# Side-chain replacements in a nanobody modelled against a Pseudomonas LysR family regulator

The target was a LysR family transcriptional regulator from Pseudomonas, and the sequence used may represent only one domain. The site was largely helical, combining the N-terminal region with a methionine-rich stretch near the C-terminus.

Target sequence: MLVFVVVYHERGVSKAAKKLGLGQPAVSNTLAKLRVRFSDPLFLRPGFRPTPKASQIAVVMPMLVQVQMAFGAIEKL

Starting binder, a 124-residue nanobody (VHH): QVQLQESGGGLVQTGGSLRLSCKASGRLSDIDQVAWSRQAPGKQREFVASIIVVIGVTYYSGSVKGRFTVSRDNAKETVYLQMNDLKPEDSAVYYCAAAKYLDDYDPESYEIYWGRGTQVTVSS

The predicted pose of the binder on its target:
Amino acid sequence: MLVFVVVYHERGVSKAAKKLGLGQPAVSNTLAKLRVRFSDPLFLRPGFRPTPKASQIAVVMPMLVQVQMAFGAIEKL
Amino acid sequence: QVQLQESGGGLVQTGGSLRLSCKASGRLSDIDQVAWSRQAPGKQREFVASIIVVIGVTYYSGSVKGRFTVSRDNAKETVYLQMNDLKPEDSAVYYCAAAKYLDDYDPESYEIYWGRGTQVTVSS
């Protein structure tokens, strides 16, 4: 989850790996598994442009946690 | 694990400013996202703002965008909410929460740590 969000915002594997304190192979392997999971290239060459699916994931994934950070504290259900 | 303590709440006049603090008992670098939420009497808790700690990317609700700013101070293990141009409708208990993602492939795999809240009251 975090790896994807950082890659999306940094627009590159090398830049994301530096921010995360990871090796580039670790970041590349994570993206490869996510491409299979979402059945989508996620980022296109040239330019490392996000696909529409990648842009949706980048919005939805942080939002799921934000909702739980708000909703879970209510605990009325 | 991580414990959170909010502070900086209080009484302020319309148009005023306050800065809330969310201090973590552990290392902030071990937390992936910090979020602020608020709850006014008789209303549901709502999302206010958040930050992805490692890259500093921020998110804001529409009602606070342009007026509130989230930031972090790694040396003090603290996330801040700077609130400018405050309005009576901003009056609420403000809560911080921290999240740690546990899996790179499963968005539902995370841990959340909750603060106890701090009161903000904006008078007319």

Residues are numbered sequentially along each chain, not by an antibody scheme. All structures and binding outcomes come from computation, and none was measured. Each design was made from, and compared with, the best one so far, called the baseline. Replacements always refer to the binder.

(1) Tyr105Glu, in CDR3, left the modelled interaction about unchanged. The tyrosine had lain against target Thr30, Lys33 and Leu34. Glutamate kept only Lys33 of these but formed a salt bridge with it, and the backbone hydrogen bond to target Arg37 survived. The charge pair may have offset the lost packing. The starting design remained the baseline.

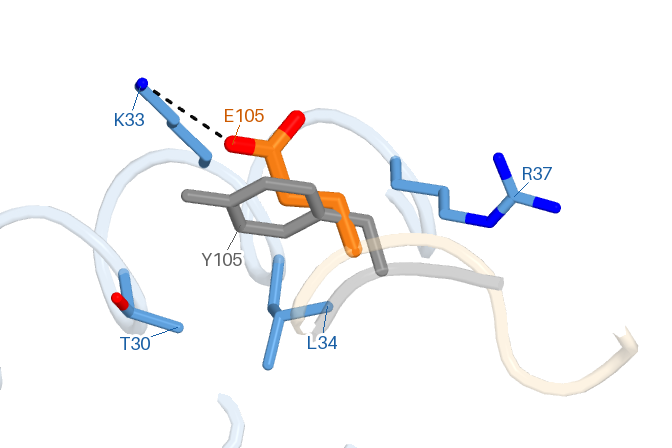
Tyr105Glu beside target Thr30, Lys33, Leu34 and Arg37, with the old side chain gray, the new one orange and target residues blue. These views use one predicted model apiece and draw its polar contacts as dashes; only those that persist from model to model count as bonds in the text.

(2) Tyr101Phe, in CDR3, came out level with the baseline in the prediction. Without its hydroxyl, the ring still met target Leu2 and Val65 and also reached Met1 and Met61. Binder Gln33, Arg45 and Tyr110 each lost some packing, possibly cancelling the gain, and the replacement was not kept.

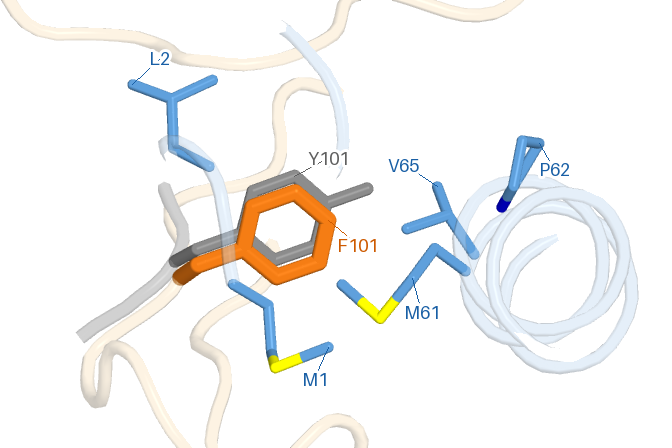
Tyr101Phe with target Met1, Leu2, Met61, Pro62 and Val65.

(3) Gln33Thr, in CDR1, was neither favored nor disfavored by the calculation. The shorter threonine rested on target Met69 as glutamine had, although binder Tyr110 lost touch with target Val65. A smaller neutral side chain was apparently tolerated here, and the baseline stood.

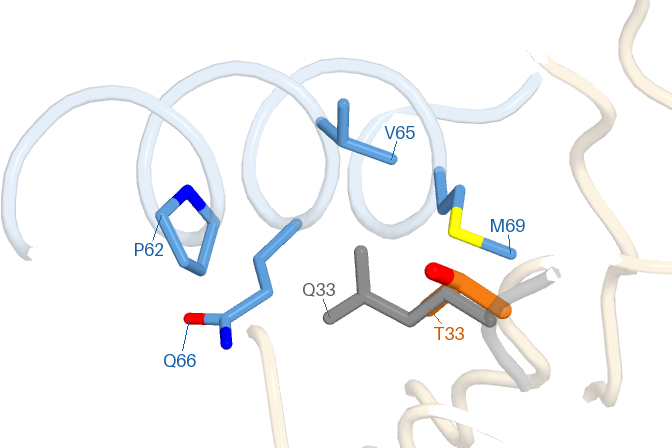
Gln33Thr with target Pro62, Val65, Gln66 and Met69.

(4) Pro107His, in CDR3, made no appreciable difference to predicted binding. Proline had only grazed target Arg37, Met61 and Leu64, whereas histidine settled against Met61. Binder Asp103, however, lost its main-chain hydrogen bond to target Met1, suggesting an even trade. Proline was retained.

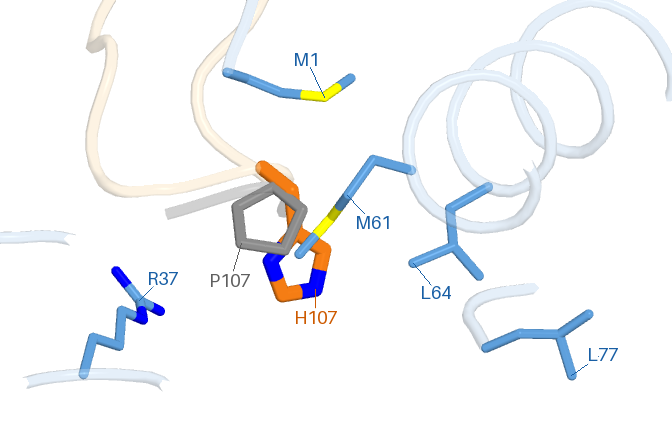
Pro107His with target Met1, Arg37, Met61, Leu64 and Leu77.

(5) With Ile52Arg, in CDR2, the modelled interaction became far weaker. Isoleucine had sat at the edge of contact with target Leu2 and Val5, and the arginine variant could not be placed reliably on the target. A bulky, charged group was probably ill suited to these nonpolar neighbors. The design was dropped.

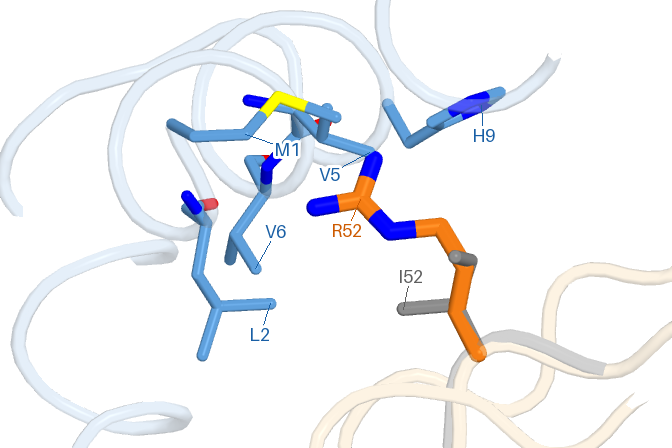
Ile52Arg laid onto the earlier design's pose, with target Met1, Leu2, Val5, Val6 and His9.

(6) Tyr59His, in CDR2, came out ahead in the prediction. Tyrosine had leaned on target Pro62, while histidine merely brushed Gln66. Nearby, binder Ser50, Ile52 and Val54 gained packing on target Gln66, Val5 and Leu2, respectively, though binder Tyr101 and Asp104 lost some. The smaller ring may have let CDR2 sit closer. This design became the baseline.

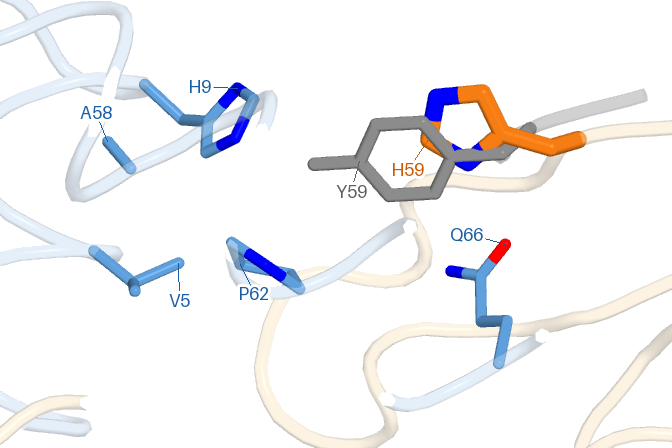
Tyr59His with target Val5, His9, Ala58, Pro62 and Gln66.

(7) Tyr101Ile weakened the modelled interaction. In this baseline the tyrosine packed against target Met1, but isoleucine made only glancing contact with Met1 and Leu2. CDR2 also exchanged contacts with target Val5 and Leu2 for others. A short, branched side chain seemed a poor substitute for the flat ring, and it was not adopted.

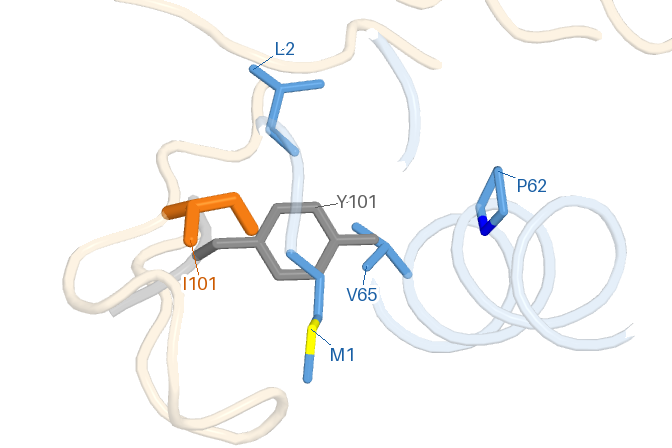
Tyr101Ile with target Met1, Leu2, Pro62 and Val65.

(8) Ala99Ile, in CDR3, was disfavored by the calculation. Both side chains touched target Met69, so the added bulk found no new partner. Despite some new packing elsewhere, binder Gln33 lost its hydrogen bond to target Gln66, and binder Ser37 and Arg45 left target Ala70. Isoleucine may have crowded an already close fit, and alanine stayed.

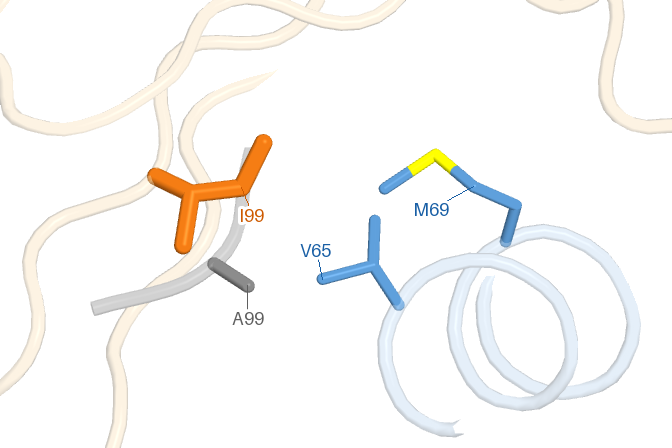
Ala99Ile with target Val65 and Met69.

(9) After Val57Ser, in CDR2, the modelled interaction was about as strong as before. Valine had touched target His9, whereas serine had no lasting partner, and binder Phe47 slipped off target Gln66. These contacts appeared to contribute little. The baseline was unchanged.

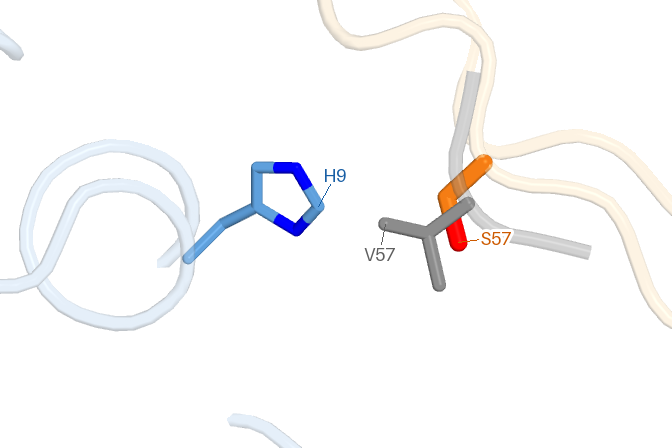
Val57Ser with target His9.

(10) Tyr105Phe/Ile112Glu, both in CDR3, fell far behind in the prediction. No dependable arrangement of the complex emerged. Binder Tyr105 had packed on target Thr30, Lys33 and Leu34, and binder Ile112 on target Gln68 and Met69. Since position 105 had tolerated glutamate, a charge beside target Met69 was the likelier problem, but neither replacement was tested alone. Both were discarded.

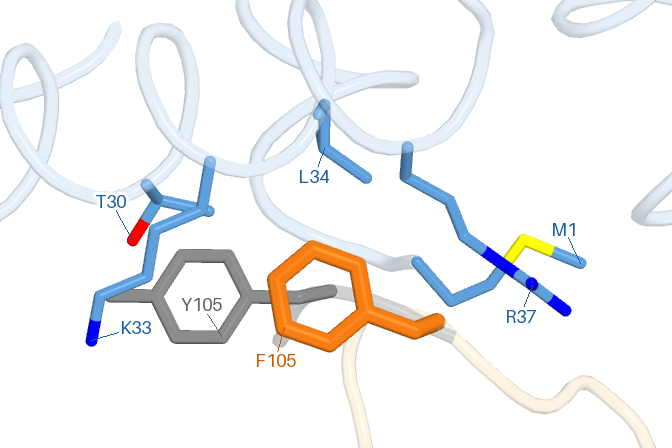
Tyr105Phe with target Met1, Thr30, Lys33, Leu34 and Arg37.

(11) Asp106Thr, in CDR3, left predicted binding essentially where it was. Aspartate had formed a salt bridge with target Arg37, while threonine scarcely reached Arg37 or Met1. Among other shifts, binder Gln33 gained a hydrogen bond to the backbone of target Pro62. The salt bridge seemed dispensable, but the replacement offered no advantage and was not kept.

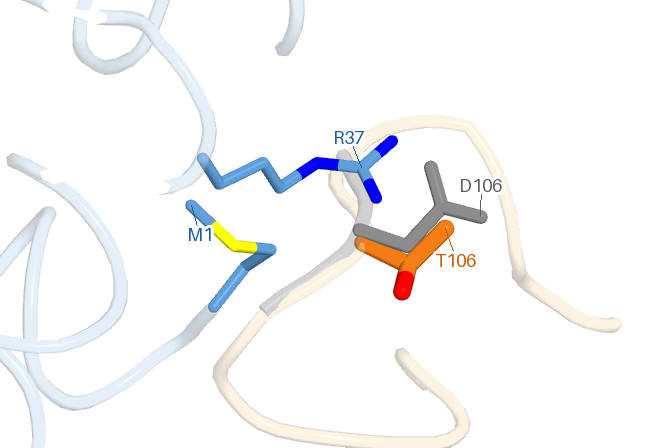
Asp106Thr with target Met1 and Arg37.

(12) Ile52Met strengthened the modelled interaction. Isoleucine had packed on target Val5, and the longer, flexible methionine spanned both Val5 and Pro62. Binder Gln33 also gained packing and a hydrogen bond to the backbone at target Pro62, while binder Arg45 and Phe47 lost some contact. Taken with the arginine result, this suggested that length helped when the side chain stayed nonpolar. The design became the baseline.

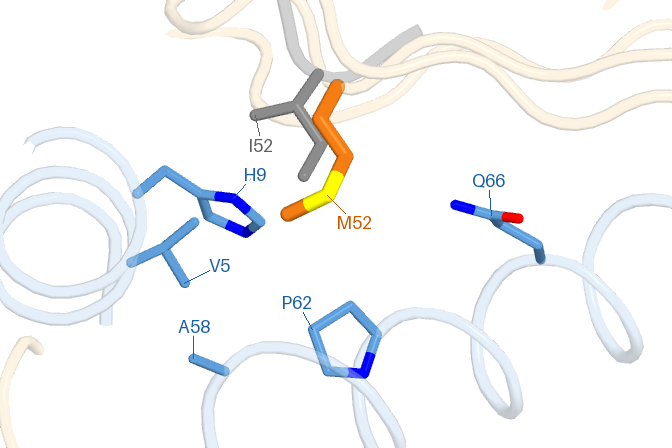
Ile52Met with target Val5, His9, Ala58, Pro62 and Gln66.

(13) Tyr101Phe/Asp106Asn came out behind in the prediction. Phenylalanine met target Met1 just as tyrosine had, adding nothing. Asparagine gave up the salt bridge and hardly touched target Arg37, and binder Gln33 lost its hydrogen bond to target Gln66. These uncompensated losses may explain the decline, although it could not be assigned to either replacement. The pair was set aside.

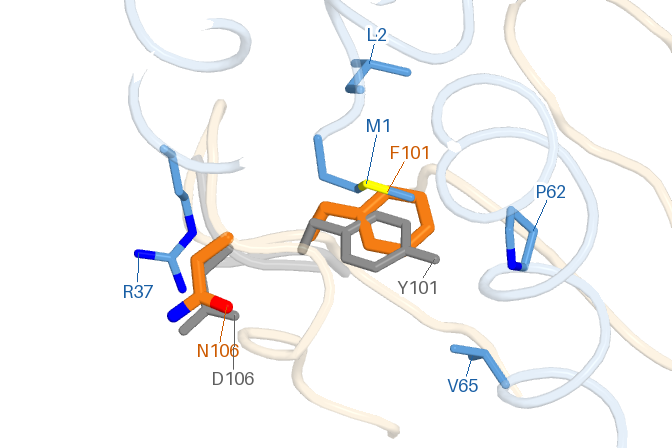
Tyr101Phe/Asp106Asn with target Met1, Leu2, Arg37, Pro62 and Val65.

(14) Asp32Phe/Asp106Asn was favored by the calculation. In CDR1, Asp32 had only skimmed target Leu2, but phenylalanine nestled among Leu2, Val5, Met61, Pro62 and Val65. Asn106 stayed against target Arg37 without a salt bridge. Exchanging a carboxylate for a ring in a nonpolar patch was the plausible source of the gain, though this comparison alone could not separate the replacements. Both entered the baseline.

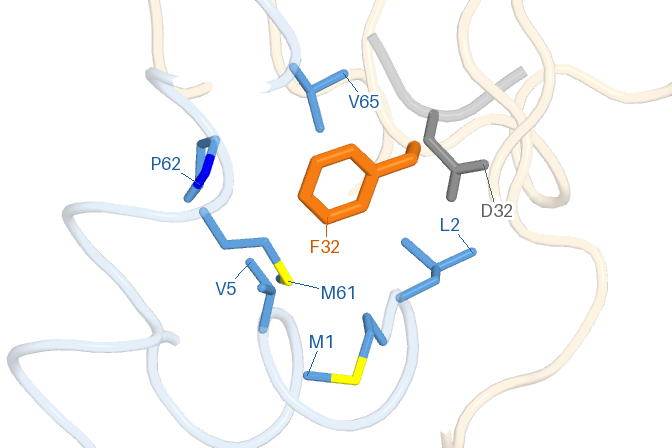
Asp32Phe with target Met1, Leu2, Val5, Met61, Pro62 and Val65.

(15) Phe32His/Pro107Ile made the modelled interaction much weaker. Histidine abandoned the patch that phenylalanine had filled, keeping only marginal contact with target Leu2, and binder Met52 left target Val5. Isoleucine retained proline's contacts with target Met1 and Phe38 but traded Arg37 for Ile57. The more polar ring at position 32 was a likely cause, though a contribution from position 107 could not be excluded. Neither was kept.

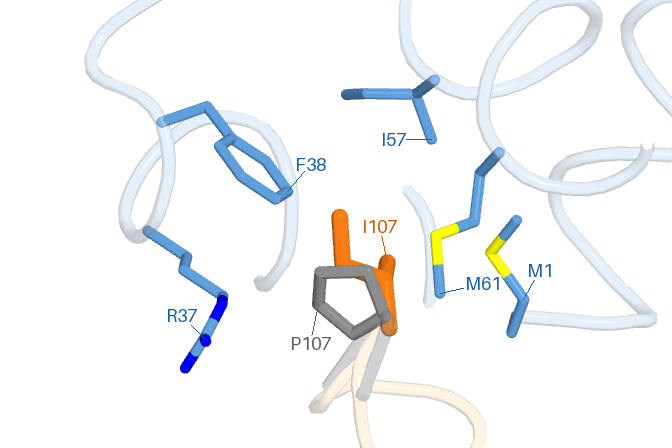
Pro107Ile with target Met1, Arg37, Phe38, Ile57 and Met61.

(16) Gln33Asp/Pro107Gly was strongly disfavored by the calculation. The prediction yielded no credible bound position. Binder Gln33 had hydrogen-bonded to the backbone of target Pro62 and packed on Gln66 and Met69, while binder Pro107 had rested on target Met1, Arg37 and Phe38. Aspartate normally cannot donate such a bond, and glycine removes packing surface and loosens a loop, so either could have been responsible. The baseline stood.

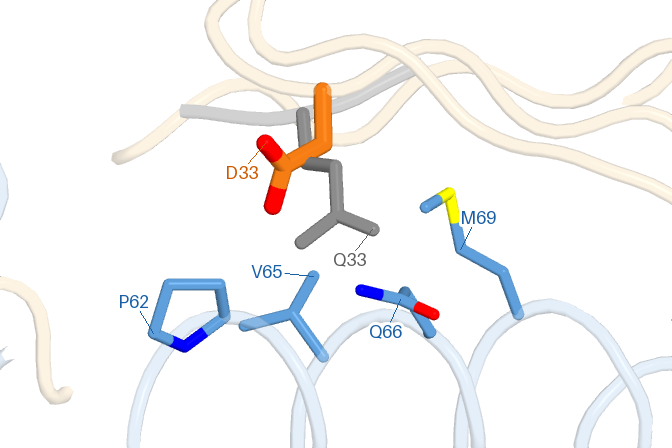
Gln33Asp with target Pro62, Val65, Gln66 and Met69.

(17) Tyr101Gln came out far behind in the prediction. Where tyrosine had packed on target Met1, glutamine touched both Met1 and Leu2 and hydrogen-bonded to their backbone. However, binder Gln33 and Ser50 lost packing on target Gln66, and binder Val54 left target Leu2. The new bonds apparently could not make up for the ring and the fit around it, and the design was dropped.

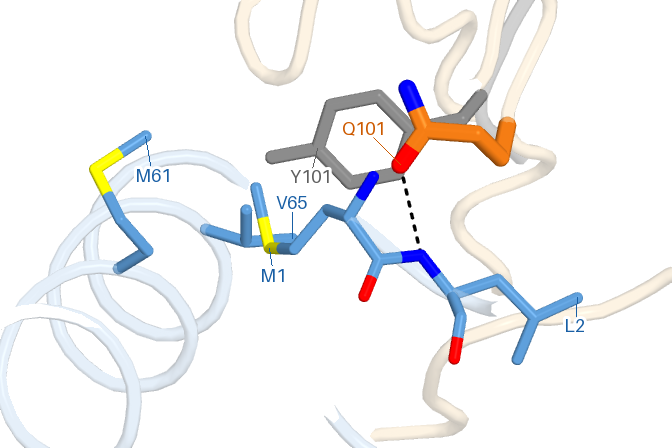
Tyr101Gln with target Met1, Leu2, Met61 and Val65.

(18) With Tyr101Phe, the modelled interaction grew stronger. The ring kept target Met1 and added Met61, although binder Tyr105 lost its backbone hydrogen bond to target Arg37. The same replacement had been neutral in design 2, so its value depended on context, perhaps on neighboring nonpolar packing by binder Phe32. This design also differed from design 13 only by Asp32Phe, which isolated a predicted benefit of that replacement. It became the baseline.

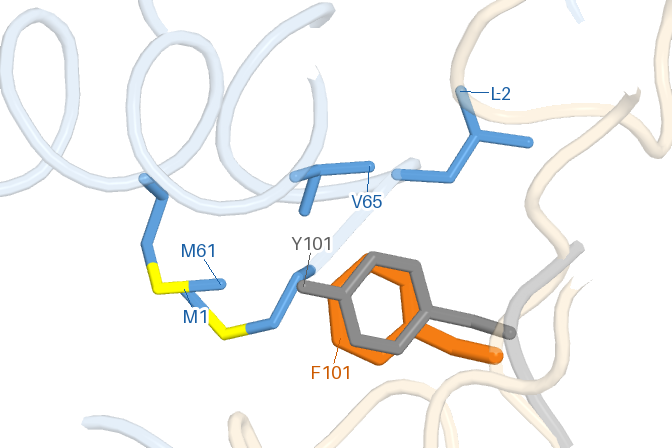
Tyr101Phe with target Met1, Leu2, Met61 and Val65.

(19) Gln33Tyr/Phe101Leu left the modelled interaction far weaker. With no reliable complex predicted, the new contacts could not be assessed. Binder Gln33 had hydrogen-bonded to the backbone of target Pro62 and Gln66, and binder Phe101 had packed on target Met1 and Met61. Tyrosine may have been too large for the first site, or leucine an inadequate stand-in for the ring at the second. Both were discarded.

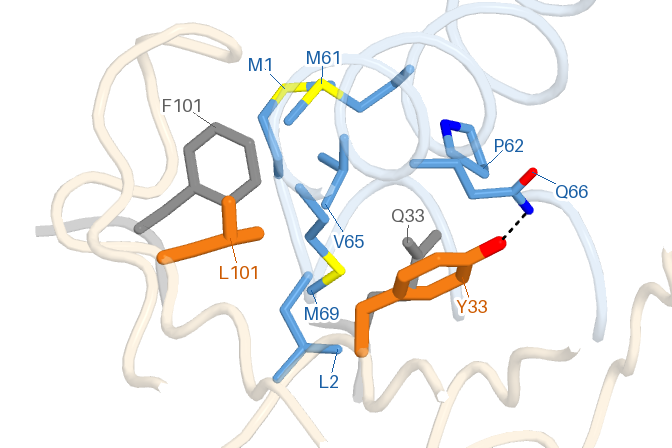
Gln33Tyr/Phe101Leu with target Met1, Leu2, Met61, Pro62, Val65, Gln66 and Met69.

Design 18 was the best overall, carrying Asp32Phe/Ile52Met/Tyr59His/Tyr101Phe/Asp106Asn. It came out far ahead of the starting design in the prediction, and its interface was modelled with confidence.

Final binder sequence: QVQLQESGGGLVQTGGSLRLSCKASGRLSDIFQVAWSRQAPGKQREFVASIMVVIGVTHYSGSVKGRFTVSRDNAKETVYLQMNDLKPEDSAVYYCAAAKFLDDYNPESYEIYWGRGTQVTVSS

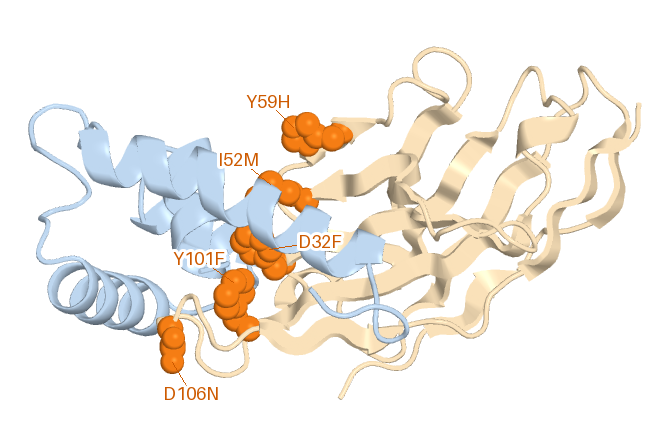
The final complex, with the target pale blue, the binder pale orange and side chains that differ from the start shown as orange spheres.

The predictions favored, above all, nonpolar coverage of the target patch formed by Met1, Leu2, Val5, Met61, Pro62 and Val65. This came from phenylalanine at binder position 32, a long uncharged side chain at 52 and an aromatic ring at 101, where phenylalanine was preferred only in the final background. Histidine was favored over tyrosine at 59, apparently through the fit of its neighbors.

Around that patch, target Met69 was covered by binder Gln33, Ala35, Ala97, Ile112 and Trp114, and target Gln66 by binder Gln33, Phe47 and Ser50. Binder Asp104 hydrogen-bonded to the target's N-terminal backbone. The calculation was more tolerant at binder positions 57, 105 and 106, and salt bridges to target Lys33 or Arg37 brought no clear advantage.

The predictions argued against arginine at binder position 52, isoleucine or glutamine in place of the ring at 101, and added bulk at 99. Histidine at 32, aspartate or tyrosine at 33, leucine at 101, glycine or isoleucine at 107 and glutamate at 112 also warrant caution, although each was seen only within a disfavored pair.